# Nanobody variants against an HK97 gp10 family phage protein

The surface the binder covers is one side of a helix near the target's N-terminus, together with two neighbouring strands and the turn between them. The target is an HK97 gp10 family phage protein from Microbacteriaceae, possibly a single domain of it, and the binder is a nanobody (VHH). Every structure and binding effect described here is computed, not measured.

Target sequence: MLNERGLIAEQEALTRVAKELHGLLGPGDERAEYLGTVLAPVTSERVRAANPNGKYKMSDGQFNALPFTETLRDAVRDLRSATYREGAGTWFSAKVSVTAQGAVSAEYNYDDEPEWDAPVDAVAYLTDLEQFPRDEANQPEWLKAKLAEGRAARRS

Starting nanobody: EVQLLESGGGEVQPGGSLRLSCAASGFTISDDFMSWYRQAPGKQREWVSYINYNGNTNYAESVKGRFTISRDNAKNTLYLQMSSLRAEDTAVYYCAKSEFVPLGSELLLGPDVWGQGTLVTVKP

Predicted complex (target, then binder):
């Protein structure tokens, strides 16, 4: 973030996500988590609550599923826009967590190839970089390969 | 100017009931995280209950089943219905509005605005 307006916009966007997540907590929930992989045309997103009595036992804890609401989706998209860095792009995946006590954490993945539940067309990366440009020097090799694949697919 | 004004405190016998009110002005309580706290003589202020952004409630273990937090959005007022009162419930009760605020690189939810408090005395 290079100026005060950019820092304020990012903090406001994260606050909206945090408010939406905290509003989803129910009895016994210790933390609400958003986990998402996002490109402009395609997403894989879920919301869960960490709960010691949670229905779903995972390697990283016990959880209940939470709804991915429209207002949370809008807040996440605003966060993705607010965290765009000129020439360096925006993140491809993120984890945002809010504890019942109101502590917020955010982890953003700008550089690693995101994991998808199902195959994603390489054209989706092209479409995303049209909206969120990234200088070639800031493109990891896996991303350059995806972009080349997408360009080839568009030409055919 | 966000303001909170508690009322409804007083003296009560053990096992009795009281309802505390917190009139809010300068904001809409249904859009915010609202809490009750209490402070017994010589002790630190402690959390009692909250009602969050979606109207979900939670309670300190010491008051579960005896206290109920609620709000009336038309009156912009937060309530704490207290029943089965005990001597250890004697305290000044405060309502609070909380906000997510930046603290360095962190973002924390904490009480932002407090009321002046209302005294509840449960006779021995």

Numbering is sequential along each chain and follows no antibody scheme. Swaps are always in the binder, and target residues are marked as such. Each variant is built on and compared with the best design so far, called the reference.

1. N54→L + L108→Q, in CDR2 and CDR3. The starting design has no reliable placement on the target, so neither old residue has contacts to assign. Judged against the start, the pair confers greatly improved predicted binding. A defined pose appears: L54 rests on target G23 at the end of the helix, while Q108 hydrogen bonds to the backbone of target Q101 and lies against target A103. Glycine leaves the helix surface open, which may suit a nonpolar leucine, and glutamine offers the turn a polar partner. Either swap could be responsible, and both carry forward.

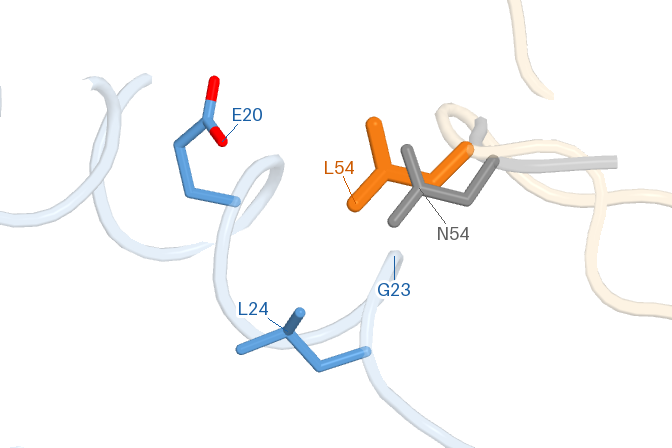
N54→L beside target E20, G23 and L24, with the old side chain gray, the new one orange and target residues blue. These views use one predicted model apiece and draw its polar contacts as dashes; the text goes by what most predictions agree on, which may be fewer bonds.

2. F33→T + N52→Q. F33 in CDR1 leans on target H22. N52 in CDR2 hydrogen bonds to that histidine's backbone and side chain and sits against both it and target G23. After these swaps, the binder is predicted to bind more loosely. T33 only grazes the histidine, while Q52 keeps the asparagine's contacts. Binder D31 and Y50 gain hydrogen bonds, but F100 loses touch with target T15. The missing ring or the longer amide may cost more than the new bonds return. The reference stays.

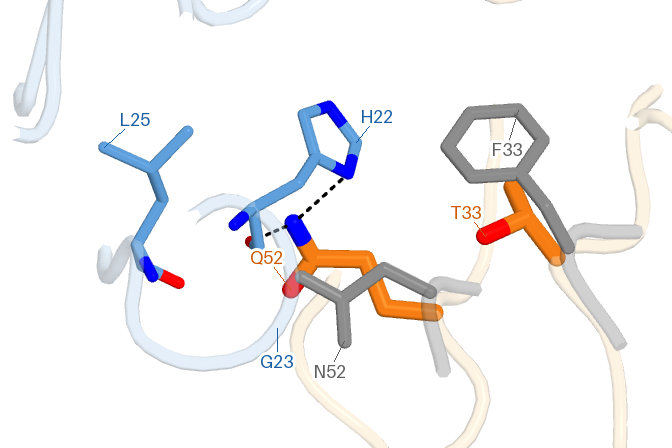
F33→T and N52→Q with target H22, G23 and L25.

3. N52→H + E106→L. N52 hydrogen bonds to target H22, and E106 in CDR3 just brushes target V104. Under this pair, predicted affinity moves sharply downward. No dependable pose remains from which to read contacts. A rigid imidazole may fit poorly where the small amide sits, though removing the charge at 106 could also matter. Neither swap is kept.

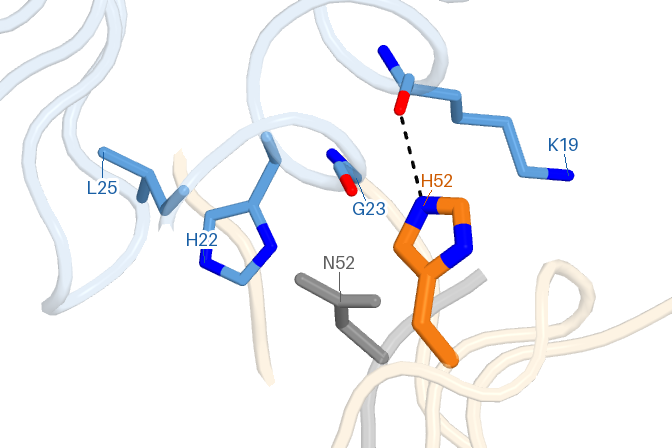
N52→H with target K19, H22, G23 and L25.

4. N52→Y + G104→T. N52 lies against target H22 and G23, while binder G104 in CDR3 has no lasting contact. When these swaps are applied, contact with the target is expected to weaken greatly. The model cannot place this variant with confidence. Tyrosine may crowd the end of the helix, or threonine may deny CDR3 a backbone shape that glycine allows. The reference is unchanged.

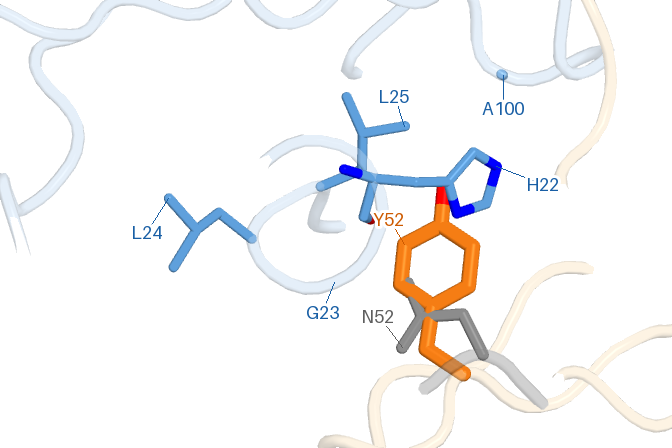
N52→Y, with the variant laid onto the earlier design's pose, near target H22, G23, L24, L25 and A100.

5. F33→T + F100→V. F33 touches target H22. F100 in CDR3 spans the site, meeting target T15, A18 and K19 on the helix and target V98, G102 and V104 on the strands and turn. Against the reference, the pair confers much diminished binding in the prediction and is dropped. The pose becomes uncertain. Valine is probably too short to bridge helix and strands as the phenyl ring does, although a second ring is removed along with it.

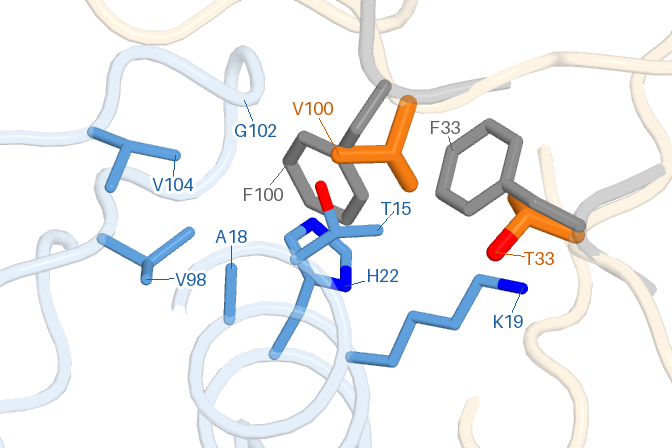
F100→V and F33→T, laid onto the earlier design's pose, with target T15, A18, K19, H22, V98, G102 and V104.

6. Y50→I + L54→D, both in CDR2. Y50 rests against target H22, and L54 covers target G23. After the swaps, the binder is expected to bind far more loosely. It settles into no reliable position. Isoleucine lacks a flat ring to offer the histidine, and aspartate would be costly to strip of water at a nonpolar contact, especially near target E20. Either could explain the loss, and neither is retained.

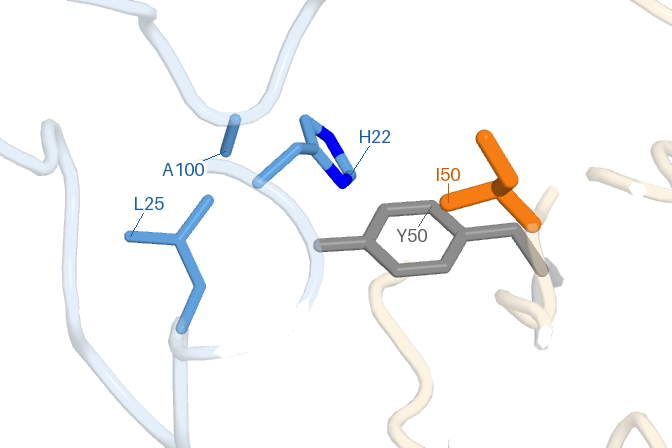
Y50→I with target H22, L25 and A100.

7. F33→L + L107→F. F33 contacts target H22. L107 in CDR3 nestles among target L14, T15 and V104, and its backbone hydrogen bonds to the backbone of that valine. Under these swaps, computed affinity falls steeply. There is no trustworthy pose to inspect. A phenyl ring may be too large for the space leucine fills, and the loss of the ring at 33 may add to the cost. The reference stands.

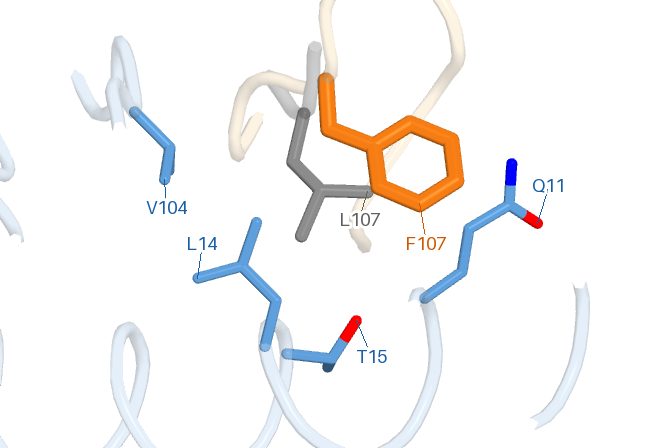
L107→F with target Q11, L14, T15 and V104.

8. L107→I + L109→Y. Both CDR3 leucines make backbone-to-backbone hydrogen bonds, L107 with target V104 and L109 with target G102, and each also sits against its partner. With the pair applied, contact with the target is predicted to weaken severely. The binder's placement is again unresolved. This stretch appears to pair with the edge of the target's strand, and either isoleucine's branch near the backbone or tyrosine's bulk could upset so close a fit. Both swaps are set aside.

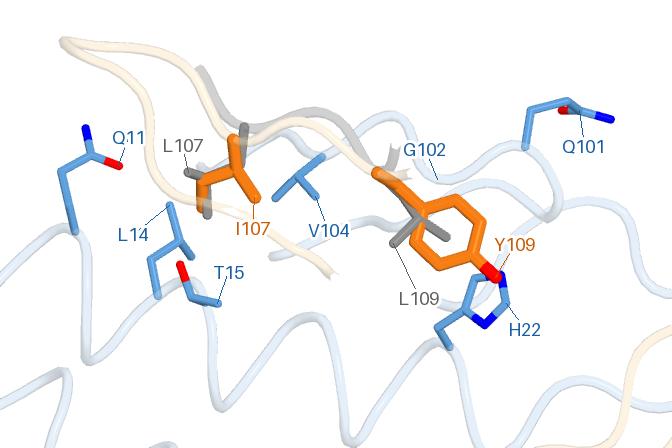
L107→I and L109→Y with target Q11, L14, T15, H22, Q101, G102 and V104.

9. Y53→F + P102→Y. Y53 in CDR2 lies against target K19, and P102 in CDR3 against target Q11. Judged against the reference, the pair confers improved modelled binding. F53 and Y102 keep the same partners, while F100 loses its contact with target T15 and Q108 gives up its hold on target Q101 and A103. The contacts do not explain the gain. Phenylalanine may suit the lysine's hydrocarbon stem, or tyrosine may give the glutamine a broader face to rest on. This variant becomes the reference.

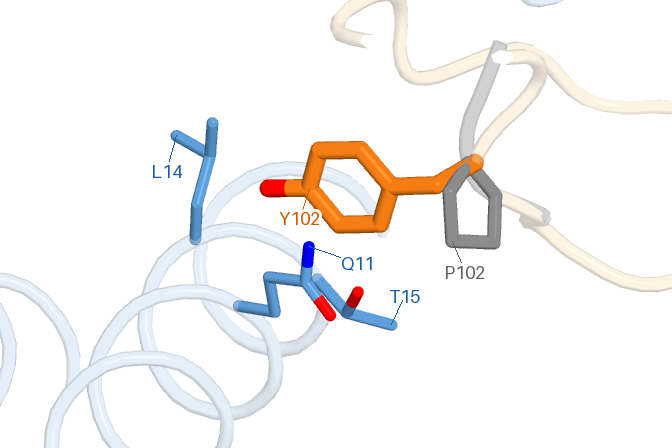
P102→Y with target Q11, L14 and T15.

10. F53→H + E106→I. F53 touches target K19, and E106 now has no steady partner. After these swaps, the binder is predicted to bind much more loosely. H53 still meets the lysine, I106 stays free of the target, and binder D31 and N52 gain hydrogen bonds to target K19 and G23 respectively. These contacts do not account for the drop. A more polar ring may suit the lysine less well, or an exposed isoleucine may disturb CDR3. Neither carries forward.

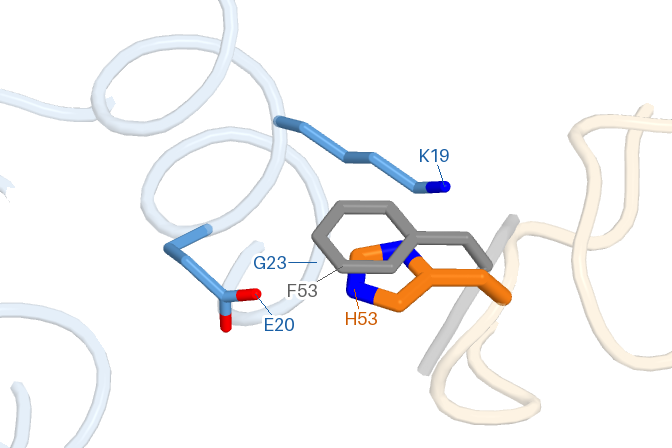
F53→H with target K19, E20 and G23.

11. F53→T + L107→Y. F53 lies on target K19, and L107 fills the space between target L14, T15 and V104. Under this pair, expected affinity moves far downward. No convincing pose emerges. Threonine offers the lysine little surface, and tyrosine brings bulk and a hydroxyl into a mostly nonpolar spot. The result fits a preference for leucine at 107, as do variants 7 and 8, though each includes a second swap. The reference holds.

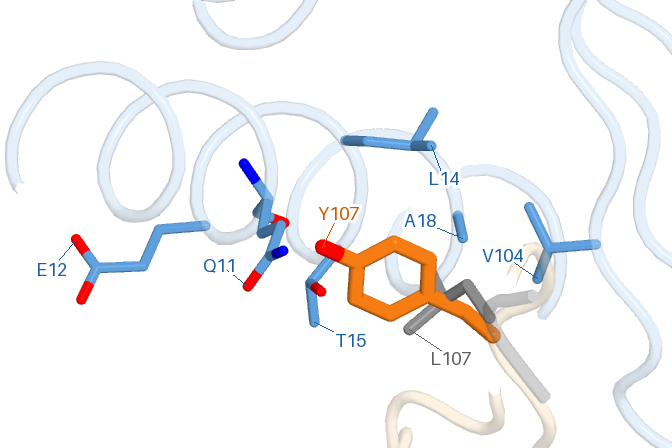
L107→Y with target Q11, E12, L14, T15, A18 and V104.

12. F33→T + N52→T. F33 rests on target H22, while N52 bonds to that residue's backbone and touches both it and target G23. When these swaps are applied, the strength of contact with the target is expected to persist about unchanged. T33 hardly reaches the histidine, and T52 sits against target G23 and bonds to its backbone. F53 and L54 pick up target G23 and L24 respectively, and the backbone of binder D31 bonds to target K19. These additions may offset the lost ring, which appears dispensable in this setting. With no clear gain, the reference stays.

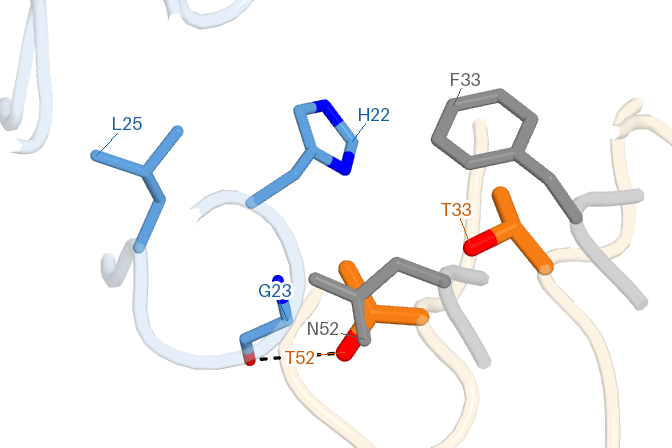
F33→T and N52→T with target H22, G23 and L25.

13. Y102→P + Q108→L restores two starting residues. Y102 lies against target Q11, and Q108 only skims target G102 and A103. Relative to the reference, the pair confers diminished predicted binding. P102 still meets target Q11, L108 rests on target A103, and F100 regains target T15, so lost contacts are no explanation. At least one of Y102 and Q108 seems to help, perhaps through the shape of the loop, and both remain in the reference.

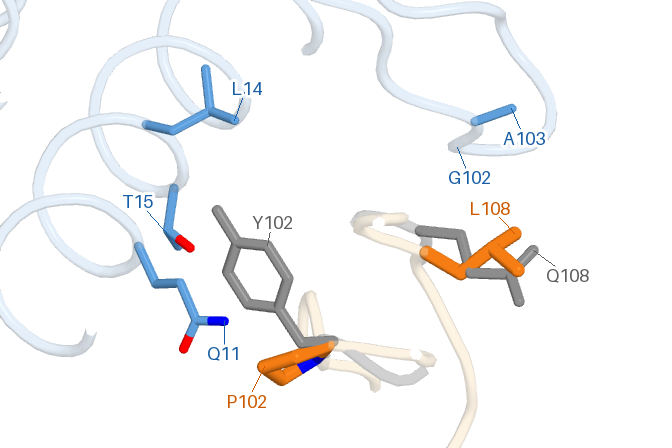
Y102→P and Q108→L with target Q11, L14, T15, G102 and A103.

14. L54→F + E99→D. L54 covers target G23, and E99 in CDR3 makes only glancing contact with target K19. After the swaps, the binder is expected to bind less tightly. F54 reaches target E20 as well as G23, and D99 forms a salt bridge with target K19, but N52 no longer lies against target G23. The larger ring may nudge CDR2 out of position, and a salt bridge often returns little once the cost of shedding water is paid. The variant is not adopted.

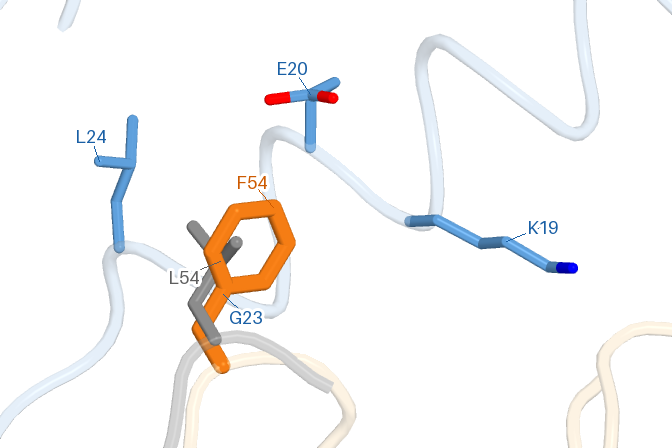
L54→F with target K19, E20, G23 and L24.

15. Y102→N + L109→T. Y102 touches target Q11, while L109 sits against target G102 and pairs with its backbone. Under these swaps, modelled affinity moves strongly downward. The pose shifts, and neither new residue keeps a steady contact. L107 also loses target L14 and V104, including its backbone hydrogen bond. Smaller polar side chains may leave CDR3 too little surface to stay seated along the strand. Both swaps are discarded.

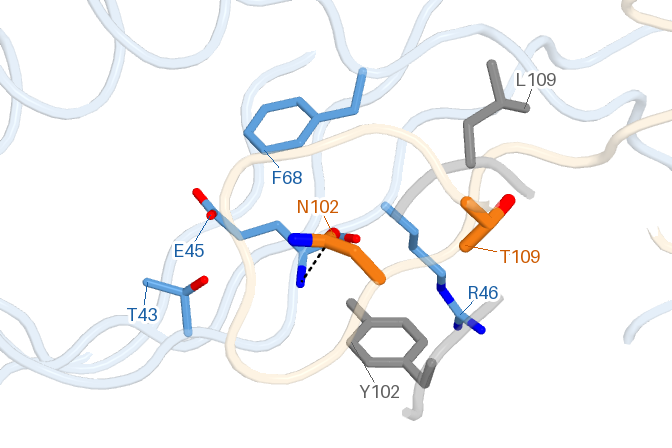
Y102→N and L109→T, with the old binder laid onto the new pose, near target T43, E45, R46 and F68.

The best design overall is variant 9, which carries Y53→F + N54→L + P102→Y + L108→Q. It is predicted to bind far better than the start, with moderate confidence in the modelled interface.

Final nanobody: EVQLLESGGGEVQPGGSLRLSCAASGFTISDDFMSWYRQAPGKQREWVSYINFLGNTNYAESVKGRFTISRDNAKNTLYLQMSSLRAEDTAVYYCAKSEFVYLGSELQLGPDVWGQGTLVTVKP

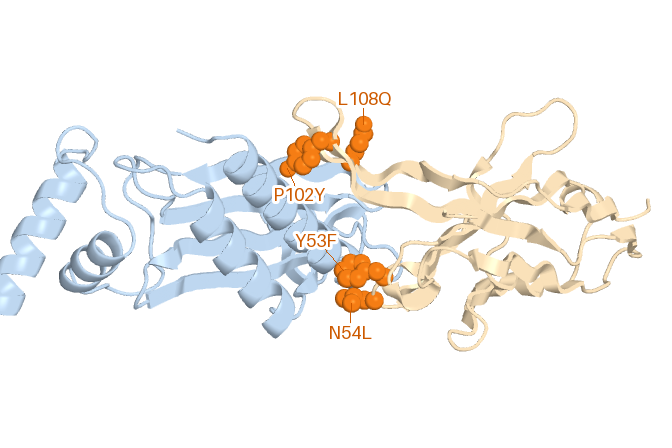
The whole final complex, with the target pale blue, the binder pale orange and the side chains that differ from the start as orange spheres.

The predictions favor a binder that holds the helix and the strand edge together. In CDR3, that means a large nonpolar ring at 100 spanning both, leucine at 107 against target L14, T15 and V104, and backbone hydrogen bonds from L107 and L109 to target V104 and G102. Tyrosine at 102, beside target Q11, and glutamine at 108 are favored as a pair over proline and leucine.

At the end of the helix, the favored arrangement has phenylalanine at 53 on target K19, leucine at 54 on target G23, and a small hydrogen-bonding residue at 52. Binder N56 adds a bond to the backbone of target G23. The rings of F33 and Y50 lie against target H22, although threonines at both 33 and 52 do about as well.

Because the swaps come in pairs, the cautions for single positions are inferences. The predictions argue against rings at 52, small or more polar residues at 53, charge or extra bulk at 54, a short side chain at 100, and replacing the leucines at 107 and 109. They favor preserving the close, largely nonpolar fit over adding hydrogen bonds or a salt bridge at its expense.